Biochemist: The target is 2-C-methyl-D-erythritol 2,4-cyclodiphosphate synthase from Xanthomonas oryzae pv. oryzae, and the design is an 85-residue minibinder.

Target sequence: MSFNFRIGQGYDVHAFGPGEHVMLGGVRVAHSHGVLAHSDGDVVLHALCDAMLGALALGDIGRHFPPSDERWKDADSAQFLQHCDGLLRERGWRVGNADITVICERPKVGPHAVAMRERIAGLLAIELDAVSVKATTSEQLGFTGRGEGIAAQAAVLLGRIAA

Starting binder: RRRREEGLRLARIFRDQAERTIEGLARGSSVRTGEEAFADVVSFRERLIEDPEARAVYRRLRDELSRRFAAVLAEVLERLRRARQ

The predicted pose of the binder on its target:
């Protein structure tokens, strides 16, 4: 008997760098720093992509969107997420729900959580209550606690698309 | 050859995403949500389609689906306007 569900999880990190905003979950969040990345550095969408790809054993975001691929030069992470969703649906799967945790001292994520959920739900064509975004600090411990960067974790449940 | 097949696959992925967004709007998604979702879909990276014939197919689909989205949006807005009267 085959399962009609699959799980995937992803984790991503970027160091802070020059800039005046960070992209989180497709939302521009004002901050005294940006992140160091080849893309817009959206750790939430990157972790979510890794979770989706991982659920079908398709590798990770780096395999699908290598920095050397000119087709993806200057792409934003929402375009990566849409592409991953297309790969899932082409194979008969869709995201059922997504559960996301952002780990950083700053910026504060809570005020932006609903907007992030709205963006992700729209990009995946799923209901708003199927996307959960949570945030936590590291209590000043470790690299996130020292304010050196932002981390995100994502978990997804995929369901088969009914025939 | 393989480039064309891949390009046509990508165009089909775009088409399916756009159709889902149009259906969502027609079915009662908020106007703001529908417009945001369609803007995301039309941000599809044409660069992914390297083959000229497949790119032409993509562009035709994009134009047709954009017109279809605009038509559905107009119908939804008129319905909402009349309901407020």
């Amino acid at each position: 008997m085959s399962f009609n569900f699959r799980i995937g999880q992803g984790y991503d990190v970027h160091a802070f760098g020059p800039g005046e905003h960070v992209m989180l979950g497709g939302v521009r969040v004002a901050h005294s720093h940006g992140v160091l990345a080849h893309s817009d550095g959206d750790v939430v969408l990157h972790a979510l992509c890794d979770a989706m790809l991982g659920a079908l054993a398709l590798g990770d975001i780096g395999r699908h969107f290598p920095p050397s691929d000119e087709r993806w030069k200057d792409a934003d992470s929402a375009q990566f997420l849409q592409h991953c969703d297309g790969l899932l649906r082409e194979r008969g799967w869709r995201v059922g729900n997504a559960d996301i945790t952002v780990i950083c001292e700053r910026p504060k994520v809570g005020p932006h959580a609903v907007a992030m959920r709205e963006r992700i739900a729209g990009l995946l064509a799923i209901e708003l209550d199927a996307v959960s975004v949570k945030a936590t600090t590291s209590e000043q411990l470790g690299f996130t606690g020292r304010g050196e960067g932002i981390a995100a974790q994502a978990a997804v449940l995929l369901g088969r698309i009914a025939a | 050859r393989r480039r064309r097949e891949e390009g046509l696959r990508l165009a089909r992925i775009f088409r399916d995403q756009a159709e889902r967004t149009i259906e969502g709007l027609a079915r009662g998604s908020s106007v703001r949500t529908g417009e945001e979702a369609f803007a995301d879909v039309v941000s599809f990276r044409e660069r992914l389609i390297e083959d000229p014939e497949a790119r032409a197919v993509y562009r035709r689909l994009r134009d047709e689906l954009s017109r279809r989205f605009a038509a559905v949006l107009a119908e939804v807005l008129e319905r909402l306007r009349r309901a407020r009267q």

Where do they meet?

Structural biologist: Binder helices 1 and 2 lie across a mostly helical target surface, roughly R71 to R91 and E118 to E127, which mixes charged and nonpolar side chains. Each effect described is computed from a predicted interface, so neither structures nor outcomes are measured.

Biochemist: What does R47E do in binder helix 2?

Structural biologist: R47 hydrogen-bonds to the backbone of target E70 and K73 and rests against R71. With glutamate, predicted binding is reduced, and the binder has no reliable placement. Glutamate cannot donate hydrogen bonds to backbone carbonyls, which may explain the loss.

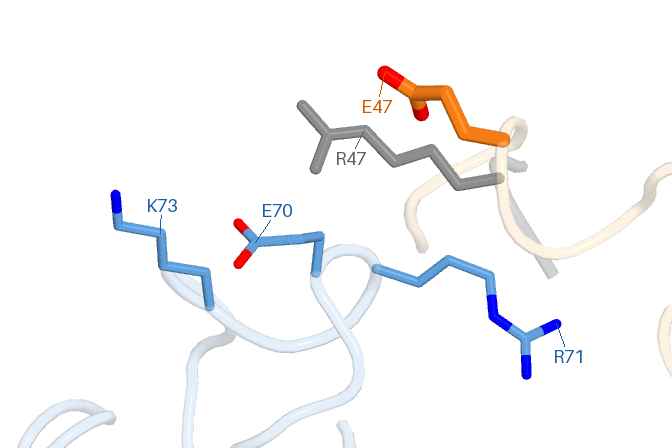
R47E beside target E70, R71 and K73, with the old side chain gray, the new one orange and target residues blue. Only one of the repeated predictions is pictured each time, with dashes for its possible hydrogen bonds; only those that persist from model to model count as bonds in the text.

Biochemist: And L48S, next door?

Structural biologist: L48 lies against target R71 and W72. This variant is expected to be a weaker binder than the start. Its pose is uncertain, but serine is probably too small and polar to cover the tryptophan.

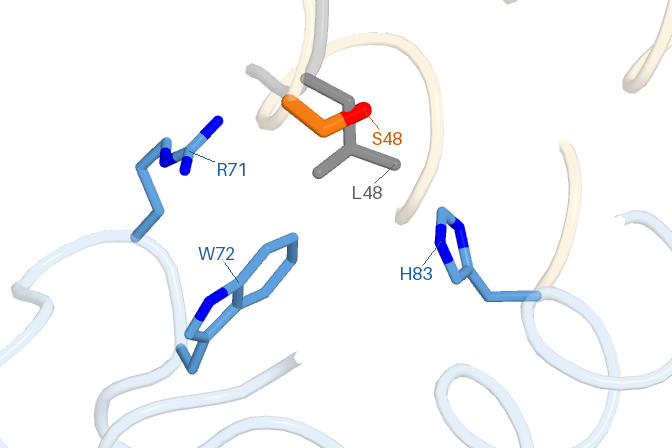
L48S with target R71, W72 and H83.

Biochemist: How does D40E fare?

Structural biologist: D40, in helix 2, forms a salt bridge with target R119, touches L123 and hydrogen-bonds to Q82 through its own backbone. Predicted binding is reduced, with no dependable pose. The charge is the same, so the extra length may misplace the carboxylate.

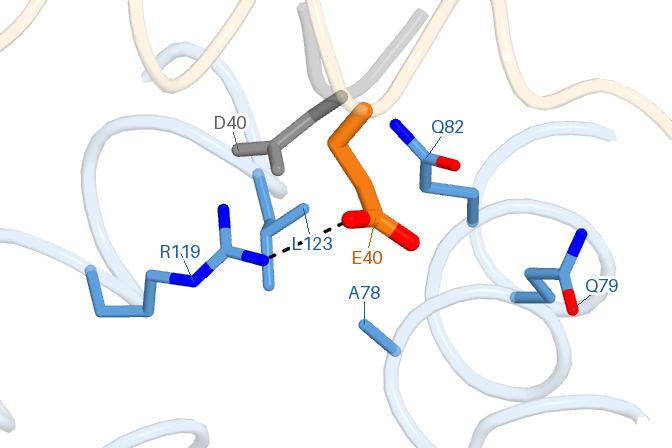
D40E among target A78, Q79, Q82, R119 and L123.

Biochemist: What about R9F, in helix 1?

Structural biologist: R9 leans on target E90 and forms a salt bridge with it. Phenylalanine reduces predicted binding and leaves the arrangement unclear. An aromatic ring is presumably a poor partner for that carboxylate.

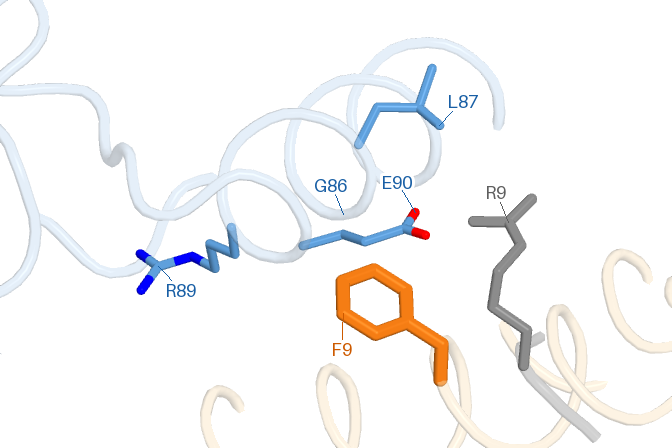
R9F near target G86, L87, R89 and E90.

Biochemist: What happens with R47A?

Structural biologist: This replaces the arginine that reaches target R71 and the backbone of E70 and K73. A weaker binder is expected, and no trustworthy pose emerges. Since neutral and acidic replacements both lose ground, arginine's own contacts probably matter. The start remains the best design so far.

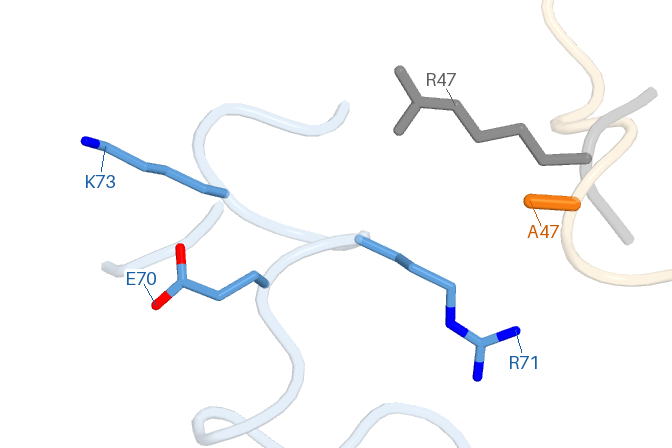
R47A with target E70, R71 and K73.

Biochemist: And V41L, in helix 2?

Structural biologist: V41 only grazes target Q82. Predicted binding is improved, and V41L is carried forward. Leucine settles against Q82, while binder T33, E36 and A37 gain contacts with target E118, R119 and Q82, respectively. Binder S43 loses its backbone hydrogen bond to target Q79, and binder R45 lets go of target R71 and W72. The longer side chain seems to fill a gap and reseat the helix.

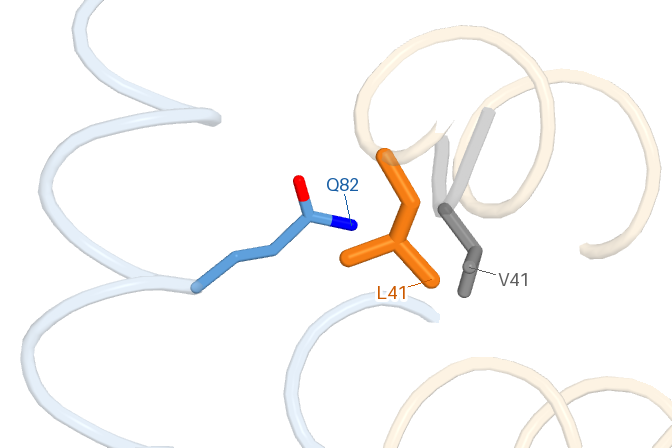
V41L beside target Q82.

Biochemist: What does R32N do on that background?

Structural biologist: R32, in helix 2, makes a salt bridge with target E118. Against the best design so far, predicted binding is reduced. The binder's position is unresolved, but short, neutral asparagine is unlikely to replace that charge pair.

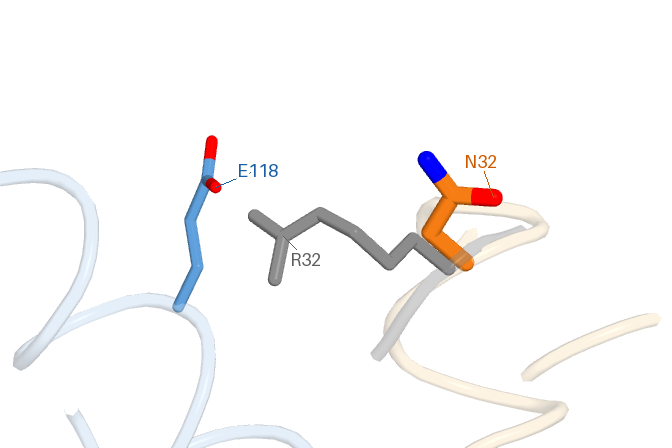
R32N beside target E118.

Biochemist: How about A37F?

Structural biologist: A37, also in helix 2, sits against target L123, and its backbone hydrogen-bonds to target Q82. The variant is expected to be a weaker binder. There is no reliable pose to inspect, though a ring may be too bulky where the helices approach closely.

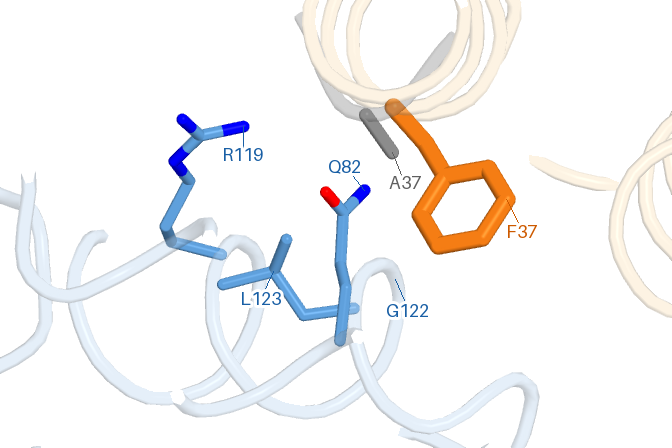
A37F among target Q82, R119, G122 and L123.

Biochemist: And G24F, in helix 1?

Structural biologist: G24 has no consistent contact with the target. Predicted binding is greatly improved, so G24F joins V41L. The ring covers target A121, G122 and A125, and salt bridges appear from binder R20 to target D85 and from binder R27 to target E127. Those small target residues probably leave a shallow surface that suits a ring, and replacing glycine may also steady the helix.

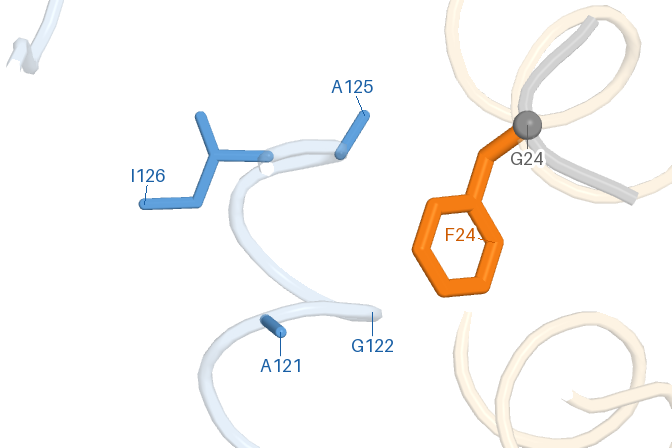
G24F with target A121, G122, A125 and I126.

Biochemist: What comes of T33I?

Structural biologist: T33, in helix 2, rests on target E118. A much weaker binder is expected. Isoleucine still touches E118, and binder I13 gains contact with target E90, but binder E36 no longer lies against target R119, and binder D40 loses a backbone hydrogen bond to target Q79. A larger, nonpolar group in this charged patch may displace helix 2.

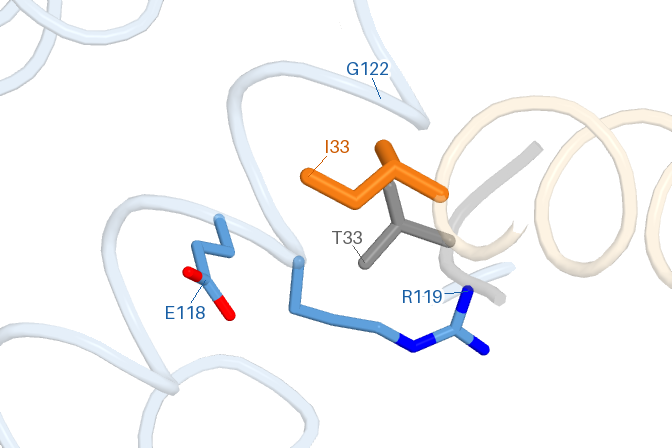
T33I near target E118, R119 and G122.

Biochemist: What about R45Y, further along that helix?

Structural biologist: In the best design so far, R45 no longer has a stable target contact. Tyrosine improves predicted binding by a large margin and is kept alongside V41L and G24F. It lies against target H83 and hydrogen-bonds to it. Binder Q17 gains contacts with target D85 and G86, and binder I13 with target E90, although binder R47 loses its bond to the target K73 backbone. Tyrosine likely suits histidine by offering both a ring and a hydroxyl.

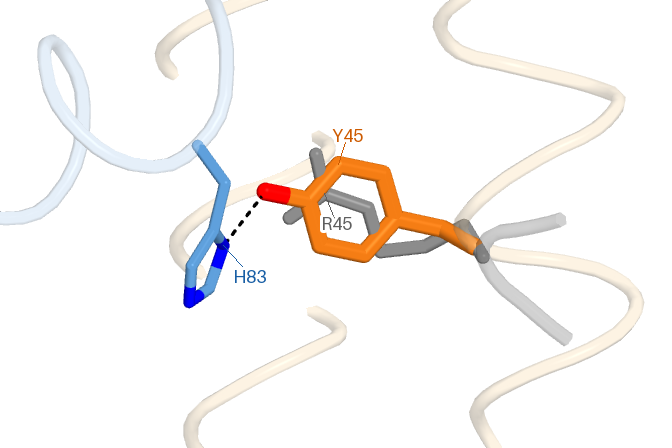
R45Y beside target H83.

Biochemist: How does S43R compare with that design?

Structural biologist: S43, in helix 2, hydrogen-bonds to target Q79. Predicted binding is reduced. Arginine merely brushes target D76 and Q79, apparently giving up a short hydrogen bond without gaining a salt bridge.

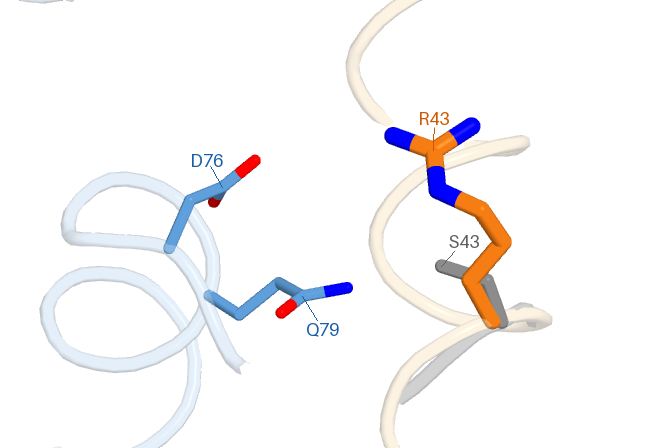
S43R with target D76 and Q79.

Biochemist: And E6W?

Structural biologist: E6, early in helix 1, makes no lasting contact with the target. Predicted binding is essentially unchanged, and the change is not kept. Tryptophan skims target R71 and W72, and binder R47 gains a hydrogen bond to the target R71 backbone. The ring probably buries too little surface to matter.

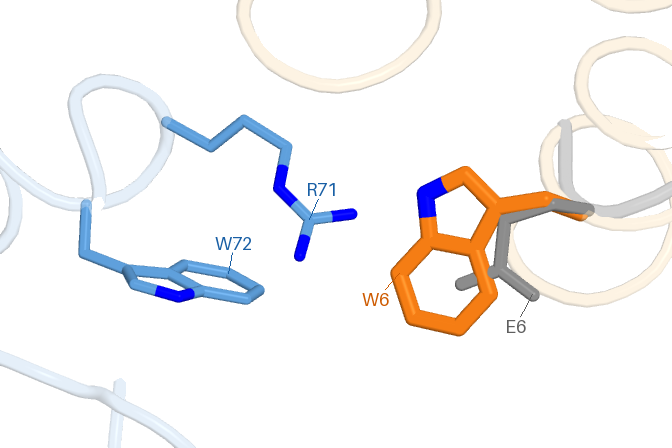
E6W near target R71 and W72.

Biochemist: What does R9P do?

Structural biologist: R9 still pairs with target E90, though it also lies near the positive charge of target R91. Predicted binding is sharply reduced. Proline has no persistent target contact. As with phenylalanine, losing the salt bridge probably hurts, and proline may additionally distort helix 1.

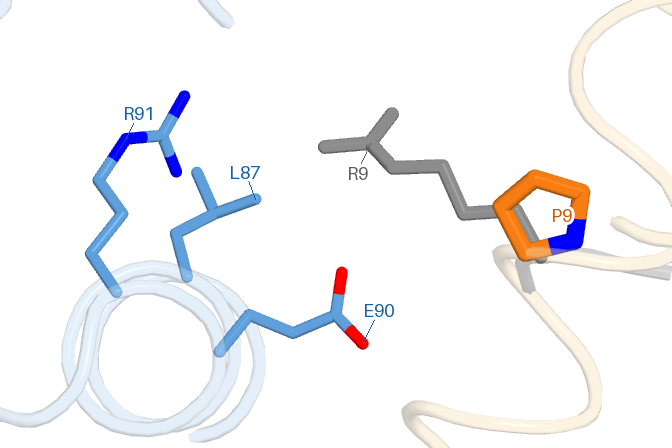
R9P with target L87, E90 and R91.

Biochemist: How about R27Y?

Structural biologist: R27, in helix 1, forms a salt bridge with target E127 and a hydrogen bond to the target A125 backbone. The variant is expected to be a weaker binder. Tyrosine finds no regular partner, suggesting that this loop favors arginine's reach and charge.

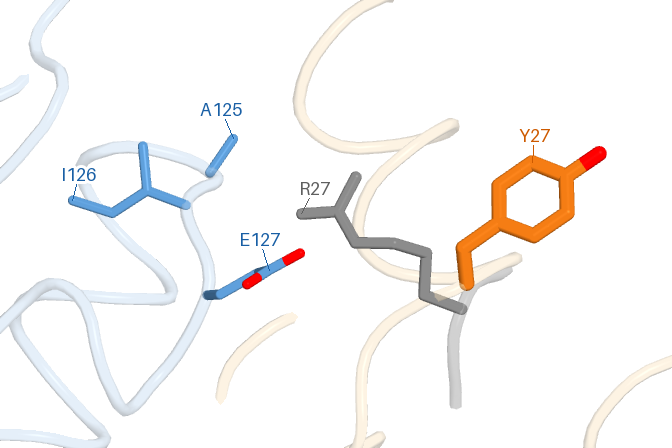
R27Y beside target A125, I126 and E127.

Biochemist: What happens with A37Q?

Structural biologist: A37 still touches target L123 and bonds through its backbone to target Q82. Glutamine greatly reduces predicted binding. It contacts target Q82, G122 and L123, hydrogen-bonding to the backbone of the latter two. However, binder F24, R27 and T33 lose their respective contacts with target A121, A125 and E118. Together with A37F, this suggests that extra bulk here disturbs the surrounding interface, even when it adds local contacts.

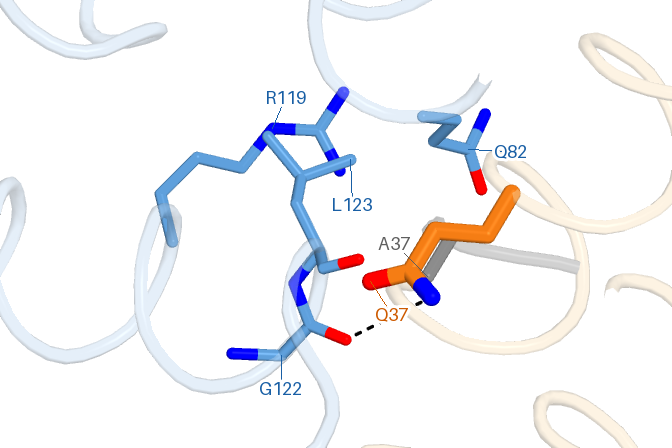
A37Q among target Q82, R119, G122 and L123.

Biochemist: And L10S?

Structural biologist: L10, in helix 1, has only a glancing contact with target H83. Predicted binding is reduced. Serine makes no consistent target contact, but so small a difference hardly explains the result. Leucine may help support the binder's own fold.

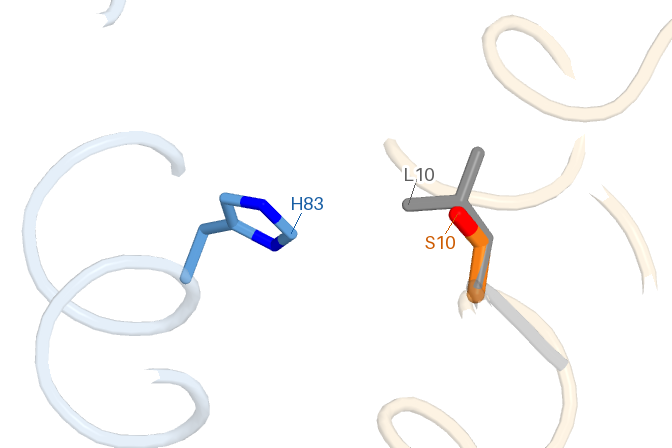
L10S near target H83.

Biochemist: Which design is best overall?

Structural biologist: The one carrying G24F/V41L/R45Y. It is expected to be a much stronger binder than the start, and its interface is predicted with confidence.

Its sequence is: RRRREEGLRLARIFRDQAERTIEFLARGSSVRTGEEAFADLVSFYERLIEDPEARAVYRRLRDELSRRFAAVLAEVLERLRRARQ

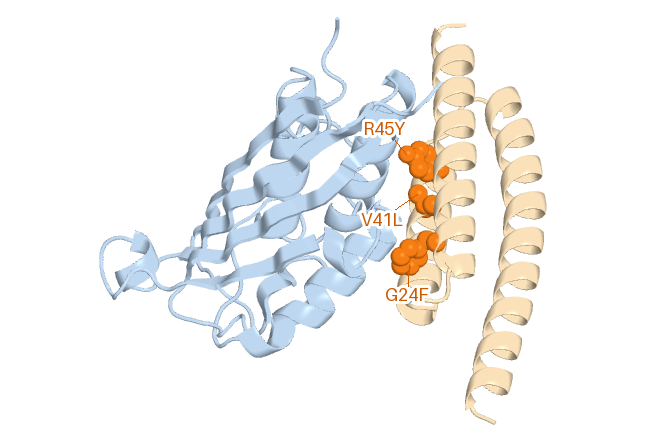
The whole final complex, with the target pale blue, the binder pale orange and the G24F/V41L/R45Y side chains as orange spheres.

Biochemist: So what does this target want from a binder?

Structural biologist: The predictions favor three well-placed larger side chains: an aromatic ring at binder position 24 over target A121, G122 and A125, leucine at 41 against target Q82, and tyrosine at 45 against target H83. Binder L48 and F44 add nonpolar cover around target W72, although no variant tests F44.

Around these, they favor matched polar partners: arginines at binder positions 9 and 27 for target E90 and E127, aspartate at 40 for target R119, and serine at 43 for target Q79. Arginine is also preferred at binder positions 32 and 47 in earlier backgrounds, though in the final complex R32 is not among the contacts and R47 rests on target D74.

The predictions argue against enlarging binder A37, putting isoleucine at 33, lengthening D40, placing proline at 9, or trading L10 or L48 for serine. Aromatic rings improve predicted binding where a previously unengaged position can lie firmly against the target, and reduce it where they replace a salt bridge or appear to crowd a close fit.